# Designing an antibody Fv against an AbrB/MazE/SpoVT family protein

The target was the AbrB/MazE/SpoVT family DNA-binding domain-containing protein from Metabacillus idriensis.

Target sequence: MLRFIKEVKLRKNGQILIPSEVRNEFNLKIGNIVKILSEDNSIILTKDKDLKLENESVISQRGSVSIPIEIRKIKKLSENMIFQMGVDKDRKRIYLVPKL

Starting Fv, numbered sequentially along each chain: VH: QVQLQQPGADLVRPGVSVKLSCKASGYTFTSYYMNWVKQRPGQGLEWIGMIDPYSGKTRLSQKFKDKATLTVDKSSSTAYMQLSSPTSEDSAVYYCAREDSKIGGMDYWGQGTLVTVSA VL: DIVLTQSPASLTVSLGQRATISCRASKSVYLLFDDFFEWYQQKPGQPPKLLIYRASKLASGIPARFSGSGSRTDFTLTINPVEADDVATYYCQQDKDFIATFGGGTKLEIK

Predicted complex (target, then binder):
């Protein structure tokens, strides 16, 4: 089940910080690879290995992931855009929904 | 304009399963969780369970896992709770209540259905 | 299941005074960034009405004389000043891990 928990900001270098509380809950470590999906009006972060041909990002030393430029162009994402971050622990997915 | 419409009363014979309805209007039915809450006369609130109308996935209180079954009909924006094998202990008001995942609380409630299980 | 213990079971206050209702959880309801904890008001013959969500946030349309405080296991609903319209039963609730429980309720009466 999905639960929205925090607002996060798109940084100018196309990165989103995954807060340490969320990383710990999802067992996401520095250097891990996450898949980046685009569904409806959401961006999804997941470690699901069954997803082929999806964009990937490495969790940086600061706990950030890069949103692929192609997704940023398609979703018309800009610097300082605010997302509502949601979590679905059963599906092991993190959701980013643009805040109006 | 959010509304959760429930029948006011239902008279039930012991042992005969009953299916309570909750018709939602004024919002996107599949975007909010639906909760069910029991209240016996003069008593407190008991949470029965919840359903995600989008996926049909449920969570049930341990007390009610063998008593209640939660379902939805997306096409009619209606949530259902079936009580199996009713006894006098099941005589109560049953509320449906909408939950917003951003809030985490039940922000809109039906008026409740009074279920009376007669001897 | 997380047990919620409300106190007092009932209280009587004068108009214009402060009412304070406590709720204690058997286990922390804090997860990630918030306490998943709510307060409800119920008047006779009516469904419950959401007052406070995430322990301290005021629900839409609720007057600012209602406030919530506390964290983890110890929570307080404060009504200040109490008005005649506040005669009701108040319930706390937690829904951490999507398994909800309610407190036993607190009846508020006006003297």
């Amino acid at each position: 089940m999905l639960r929205f928990i925090k607002e996060v900001k798109l940084r100018k270098n196309g990165q989103i910080l995954i807060p340490s509380e969320v990383r710990n809950e999802f067992n996401l470590k520095i250097g891990n690879i996450v898949k980046i999906l685009s569904e409806d009006n959401s961006i999804i972060l997941t470690k699901d290995k069954d997803l082929k041909l999806e964009n990937e990002s490495v969790i940086s030393q600061r706990g950030s992931v890069s949103i692929p430029i192609e997704i940023r162009k398609i979703k018309k994402l800009s610097e300082n855009m605010i997302f509502q971050m949601g979590v679905d622990k059963d599906r092991k997915r993190i959701y980013l929904v643009p805040k109006l | 304009q959010v509304q959760l419409q429930q029948p006011g009363a239902d008279l039930v014979r012991p042992g005969v399963s009953v299916k309570l309805s909750c018709k939602a209007s004024g919002y996107t039915f599949t975007s909010y969780y639906m909760n069910w809450v029991k209240q016996r006369p003069g008593q407190g609130l008991e949470w029965i369970g919840m359903i995600d109308p989008y996926s049909g996935k449920t969570r049930l209180s341990q007390k009610f896992k063998d008593k209640a079954t939660l379902t939805v009909d997306k096409s009619s924006s209606t949530a259902y709770m079936q009580l199996s094998s009713p006894t006098s202990e099941d005589s109560a008001v049953y509320y449906c209540a909408r939950e917003d995942s951003k809030i985490g609380g039940m922000d809109y409630w039906g008026q409740g259905t009074l279920v009376t299980v007669s001897a | 299941d997380i047990v919620l213990t409300q106190s007092p079971a009932s209280l009587t206050v004068s108009l214009g005074q402060r009412a304070t209702i406590s709720c204690r959880a058997s286990k922390s309801v804090y997860l990630l960034f918030d306490d998943f904890f709510e307060w409800y008001q119920q008047k006779p013959g009516q469904p419950p009405k959401l007052l406070i969500y995430r322990a301290s946030k005021l629900a839409s349309g609720i007057p600012a004389r209602f406030s919530g405080s506390g964290s983890r296991t110890d929570f307080t609903l404060t009504i200040n000043p109490v008005e005649a319209d506040d005669v009701a039963t108040y319930y706390c609730q937690q829904d951490k891990d999507f398994i909800a429980t309610f407190g036993g309720g607190t009846k508020l009466e006006i003297k």

Nothing was measured in the lab: all structures were computed, and every effect was judged from the predicted interface.

## Heavy-chain CDR-H2 and the target's N-terminus

The first candidate changed heavy-chain threonine 58 to glutamine in CDR-H2, where the threonine only grazed target Met1. The variant was predicted to bind far less avidly than the starting design, which remained the current lead. It could not be placed on the target with confidence, and the threonine's faint contact did not explain so large a loss.

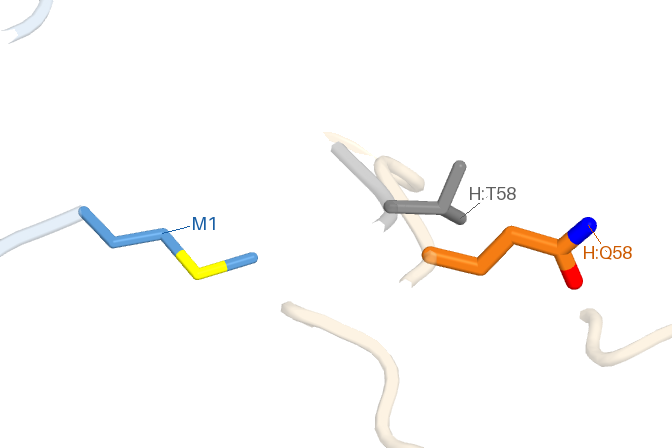
Heavy-chain threonine 58 to glutamine beside target Met1, with the old side chain gray, the new one orange and the target blue. In every panel, a dashed line is a polar contact in that particular model; the discussion ignores those that don't recur across predictions.

## CDR-H3 and the light-chain loops along the first strand

The next candidate combined heavy-chain serine 101 to proline in CDR-H3 with light-chain leucine 31 to aspartate in CDR-L1. The serine had brushed target Leu2, Arg3 and Phe4, and the leucine had just reached target Glu25. For predicted binding, the pair was highly beneficial, and both edits were carried forward.

Heavy-chain Pro101 rested against target Phe4 and formed a backbone-to-backbone hydrogen bond with it, perhaps by stiffening the loop in a suitable shape. Light-chain Asp31 made a salt bridge with target Lys89, despite lying near the negative target Glu25. This candidate alone could not divide the credit.

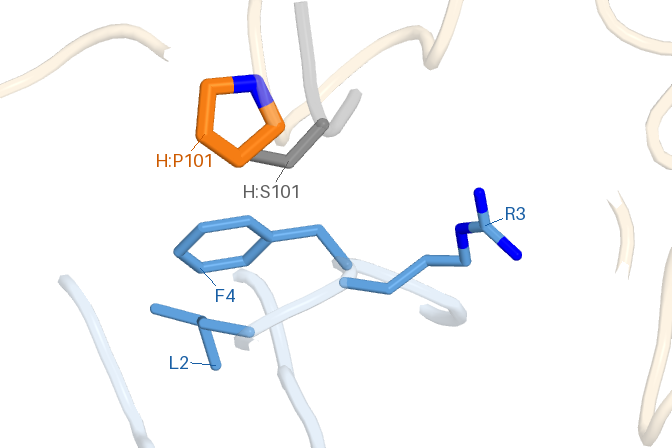
Heavy-chain serine 101 to proline, with target Leu2, Arg3 and Phe4.

Light-chain phenylalanine 98 to threonine replaced a CDR-L3 ring that lay against target Met1 and Arg3. The model estimated that this greatly diminished binding, so the current lead stayed. No reliable pose emerged. A small polar side chain probably could not cover the methionine and arginine as the broad ring had.

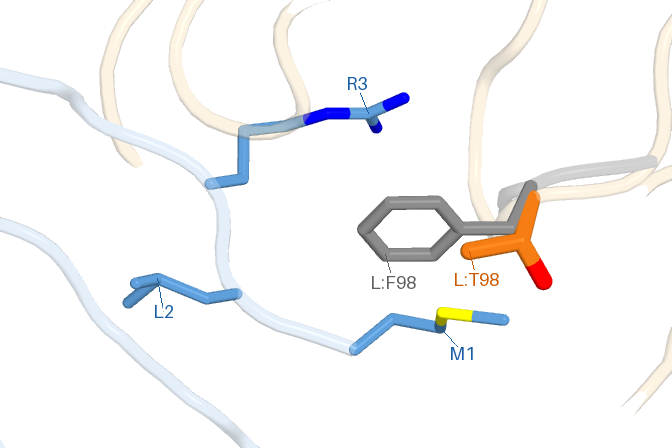
Light-chain phenylalanine 98 to threonine, overlaid on the earlier design's pose, with target Met1, Leu2 and Arg3.

In CDR-L1, light-chain aspartate 34 to asparagine altered a residue in marginal contact with target Ile5. When this edit was modeled, the complex was stabilized, and the candidate became the current lead. Asn34 hydrogen-bonded to the backbone of target Ile5, while contact with target Val22 passed from light-chain Phe33 to Leu32. Asparagine's amide can donate a hydrogen bond where a carboxylate cannot, which likely suited the exposed strand backbone.

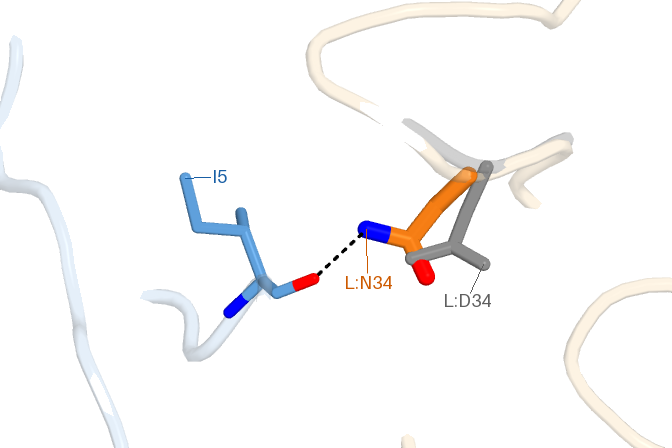
Light-chain aspartate 34 to asparagine, with target Ile5.

Heavy-chain proline 101 to isoleucine replaced the residue that both touched target Phe4 and bonded to its backbone. This variant was expected to bind about as well as the current lead, and proline was retained. Isoleucine lost the hydrogen bond but contacted target Leu2 and Phe4, and heavy-chain Lys102 gained a hydrogen bond to target Gln84. Those gains may have offset the loss.

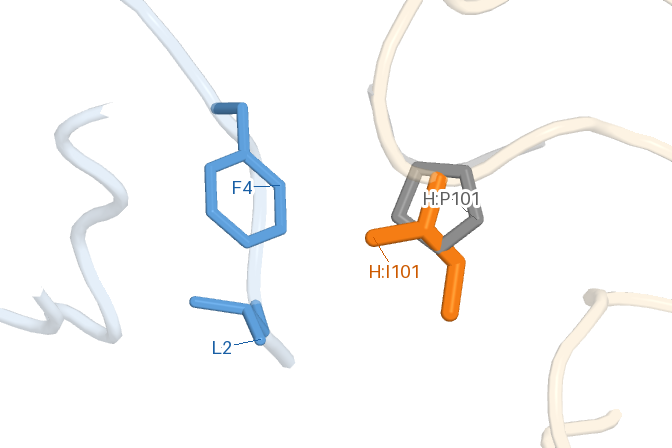
Heavy-chain proline 101 to isoleucine, with target Leu2 and Phe4.

## The light chain between the helix and the strands

Heavy-chain proline 101 to serine came together with light-chain leucine 32 to phenylalanine. The proline had held target Phe4, while the CDR-L1 leucine nestled among target Ile5, Val87 and the helix residues Glu21, Val22 and Glu25. For computed binding, the combination was very harmful, and neither edit was kept.

Serine made only glancing contacts and lacked the backbone bond. The phenylalanine left target Glu21 and reached Lys89, and heavy-chain Glu99 gained a salt bridge with target Arg3. A looser CDR-H3, an oversized ring or both could have been responsible.

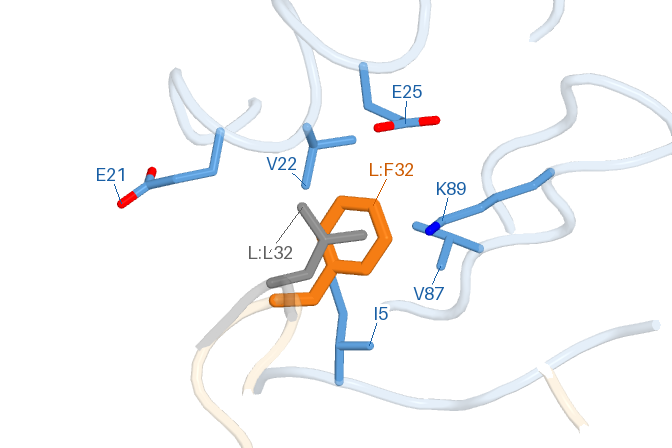
Light-chain leucine 32 to phenylalanine, with target Ile5, Glu21, Val22, Glu25, Val87 and Lys89.

Light-chain aspartate 31 to leucine restored the starting residue where aspartate had paired with target Lys89 near Glu25. The model estimated that this diminished binding, so aspartate stayed. Leucine only skimmed target Glu25, and heavy-chain Lys102 lost contact with target Gln84. This single reversal showed that Asp31 contributed in its own right, probably because its salt bridge outweighed the nearby repulsion.

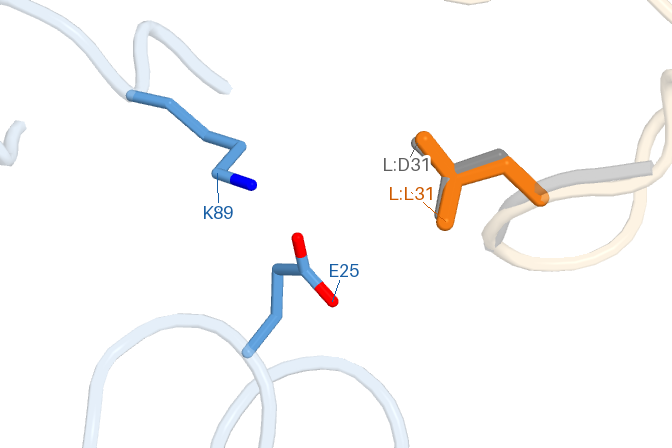
Light-chain aspartate 31 to leucine, with target Glu25 and Lys89.

Light-chain phenylalanine 36 to glutamate exchanged a CDR-L1 ring lying against target Arg3 for an acid. The modeled complex was destabilized, and the edit was dropped. Glutamate still touched target Arg3 and formed a salt bridge with it, as did heavy-chain Glu99. The added charge pairs apparently did not repay the loss of the ring or the cost of stripping water from a carboxylate.

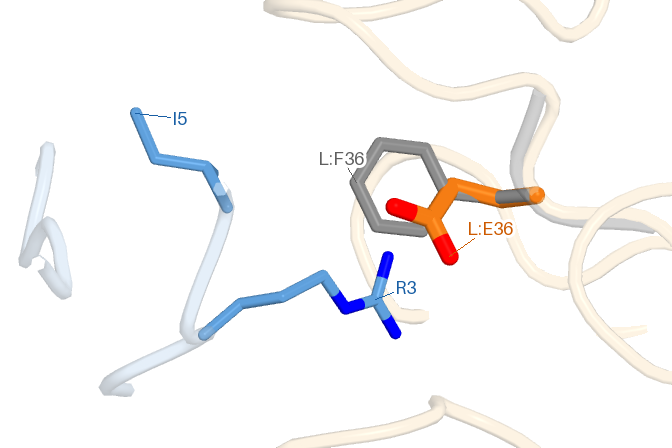
Light-chain phenylalanine 36 to glutamate, with target Arg3 and Ile5.

Light-chain leucine 32 to lysine put a positive charge where leucine had touched target Ile5, Glu21, Val22, Glu25 and Val87. The variant was predicted to bind about as well as the current lead, which was retained.

The pose shifted, however, and the lysine lay against target Phe4 and Ile5 instead of the helix glutamates. Heavy-chain Thr30 gained a backbone hydrogen bond to target Arg91, while heavy-chain Asp52 approached the like charges of target Asp88 and Asp90. Heavy-chain Arg59 lost its salt bridge, and Pro101 its hold on target Phe4. The tie seemed to reflect a different arrangement, so it said little about whether lysine fitted the original site.

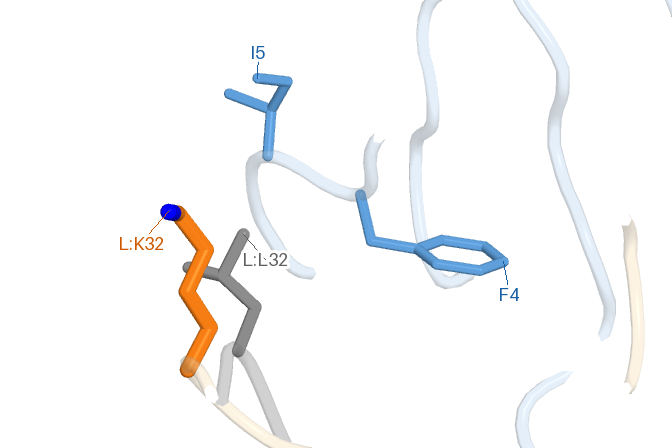
Light-chain leucine 32 to lysine, with the old binder overlaid on the new pose beside target Phe4 and Ile5.

Light-chain aspartate 31 to threonine put a neutral polar residue in place of target Lys89's salt-bridge partner. For predicted binding, this was harmful, and aspartate was kept. Threonine made no consistent target contact. With leucine also falling short, the negative charge looked like the useful feature here.

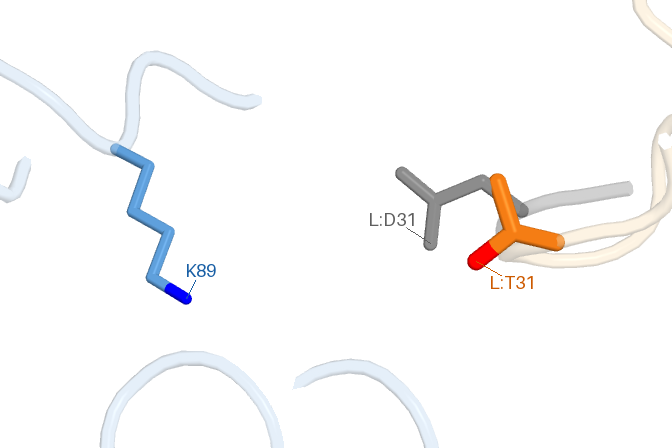
Light-chain aspartate 31 to threonine, with target Lys89.

Another candidate paired light-chain phenylalanine 33 to lysine with light-chain phenylalanine 98 to asparagine. Phe33, in CDR-L1, had covered target Ile5, Lys6, Pro19 and Glu21, and Phe98 had covered target Met1 and Arg3. By the model's estimate, the pair diminished binding, and the current lead stood.

The lysine formed a salt bridge with target Glu21 but gave up the ring's other contacts. The asparagine scarcely reached target Met1 and Arg3, and light-chain Leu32 lost target Val22. Reduced aromatic packing was the likely cause, though neither edit could be blamed alone.

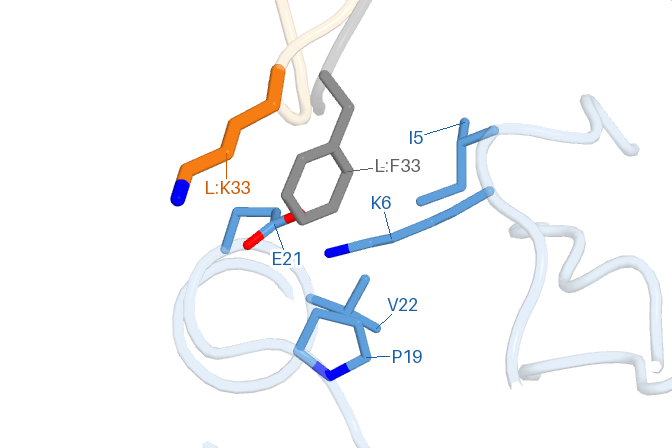
Light-chain phenylalanine 33 to lysine, with target Ile5, Lys6, Pro19, Glu21 and Val22.

## CDR-H3 and the face of the strands

Heavy-chain lysine 102 to tryptophan changed a CDR-H3 residue that leaned on target Phe4 and Gln84. When it was modeled, the complex was stabilized, making this the current lead. Tryptophan kept both contacts and spread onto target Leu2, Met85, Gly86, Tyr95 and Val97. Heavy-chain Pro101 stopped packing against target Phe4 but kept its backbone bond. The flat indole probably suited this largely nonpolar surface better than a slender, charged lysine.

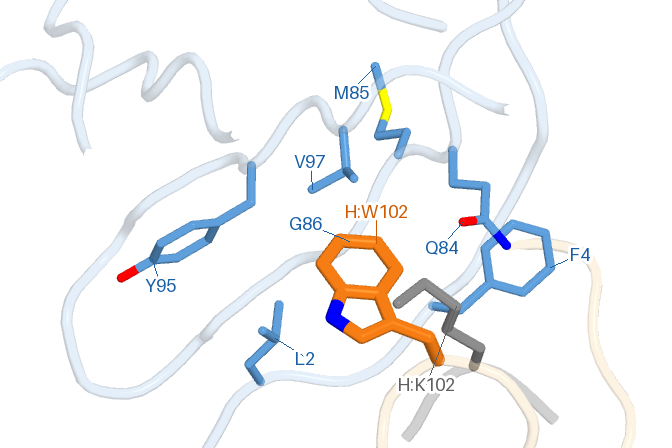
Heavy-chain lysine 102 to tryptophan, with target Leu2, Phe4, Gln84, Met85, Gly86, Tyr95 and Val97.

## The loops around the target's N-terminal residues

Light-chain leucine 32 to tyrosine was combined with light-chain aspartate 95 to proline. The leucine had contacted target Ile5, Glu21, Val22 and Glu25, while the CDR-L3 aspartate held target Arg3 through a salt bridge and a backbone hydrogen bond. The variant was expected to bind far less avidly than the current lead and was set aside.

Proline kept the backbone bond and touched target Arg3, but could not pair with its charge. Tyrosine traded target Glu25 for Val87 and Lys89. The missing salt bridge and the bulkier ring were both plausible causes, and the candidate did not separate them.

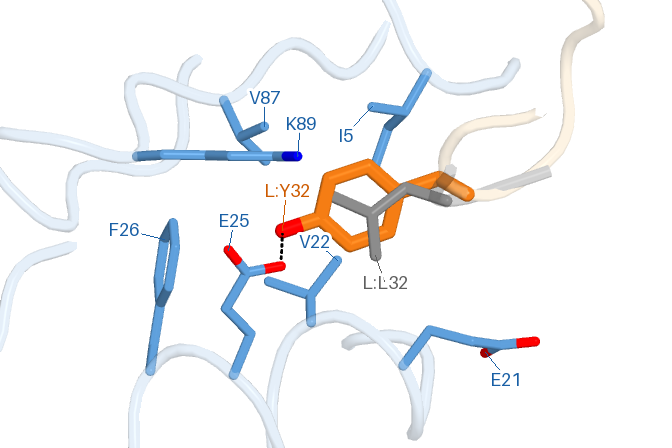
Light-chain leucine 32 to tyrosine, with target Ile5, Glu21, Val22, Glu25, Phe26, Val87 and Lys89.

Heavy-chain arginine 59 to serine shortened a CDR-H2 residue that lay against target Met1 and formed a salt bridge with target Asp90. For predicted binding, the edit was about neutral, and arginine stayed. Serine retained only a faint contact with target Met1. The bridge may have been dispensable because heavy-chain Lys57 also paired with target Asp90.

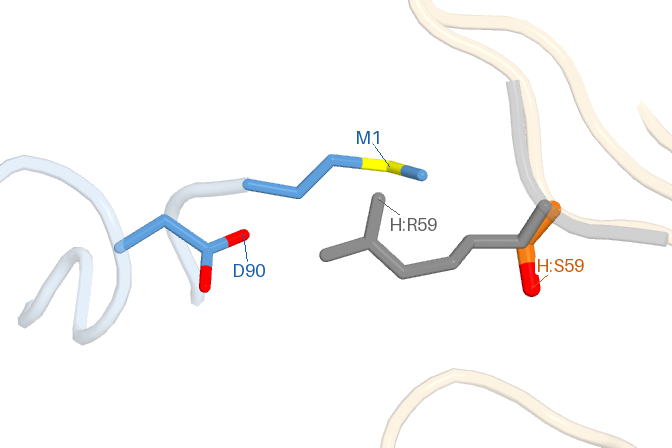
Heavy-chain arginine 59 to serine, with target Met1 and Asp90.

Heavy-chain tyrosine 33 to phenylalanine removed the hydroxyl from a CDR-H1 residue that touched target Met1 and hydrogen-bonded to the target Leu2 backbone. The modeled complex was destabilized, so tyrosine was kept.

The ring still met target Met1, but the hydrogen bond was gone, as was heavy-chain Lys57's salt bridge. The backbone bond to target Phe4 moved from heavy-chain Pro101 to Trp102, and heavy-chain Glu99 paired with target Arg3. The hydroxyl likely helped hold the target's N-terminus in position.

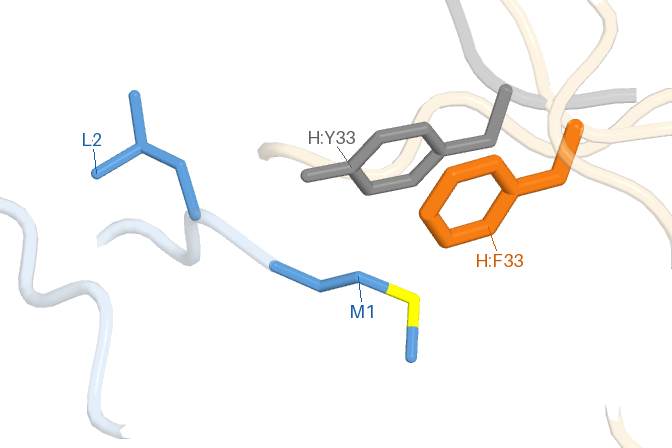
Heavy-chain tyrosine 33 to phenylalanine, with target Met1 and Leu2.

## The whole interface

The best design carried heavy-chain Pro101 and Trp102 with light-chain Asp31 and Asn34. It was predicted to bind far better than the starting design, with a confidently modeled interface.

Final Fv: VH: QVQLQQPGADLVRPGVSVKLSCKASGYTFTSYYMNWVKQRPGQGLEWIGMIDPYSGKTRLSQKFKDKATLTVDKSSSTAYMQLSSPTSEDSAVYYCAREDPWIGGMDYWGQGTLVTVSA VL: DIVLTQSPASLTVSLGQRATISCRASKSVYDLFNDFFEWYQQKPGQPPKLLIYRASKLASGIPARFSGSGSRTDFTLTINPVEADDVATYYCQQDKDFIATFGGGTKLEIK

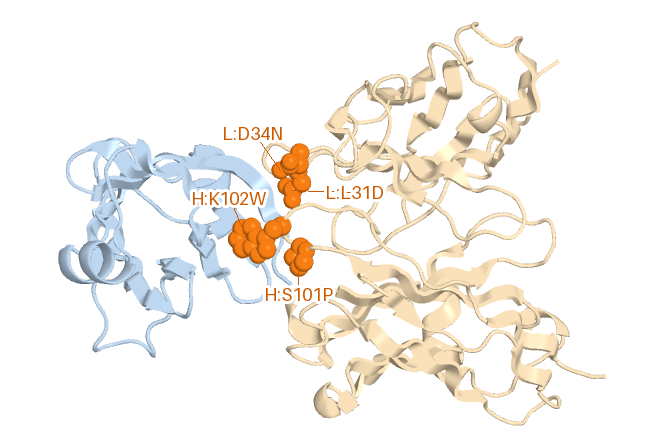
The whole final complex, with the target pale blue, the binder pale orange and side chains that differ from the start as orange spheres.

The predictions favored a binder that gripped target Met1 through Ile5 with hydrogen bonds to the backbone and rings against the side chains. Heavy-chain Tyr33 and light-chain Asn34 supplied such bonds, and light-chain Phe36 and Phe98 supplied rings at target Arg3. In the heavy chain, proline or isoleucine served at 101, tryptophan at 102 covered the neighboring strands, and Arg59 was replaceable. In the light chain, the predictions favored an acid at 31 facing target Lys89.

They disfavored glutamine at heavy-chain 58, removing the heavy-chain Tyr33 hydroxyl, and trading interface rings for polar or charged side chains, even when a salt bridge resulted. More tentatively, since the evidence came from paired edits, they favored keeping light-chain Phe33 and Asp95 and avoiding aromatic residues at light-chain 32.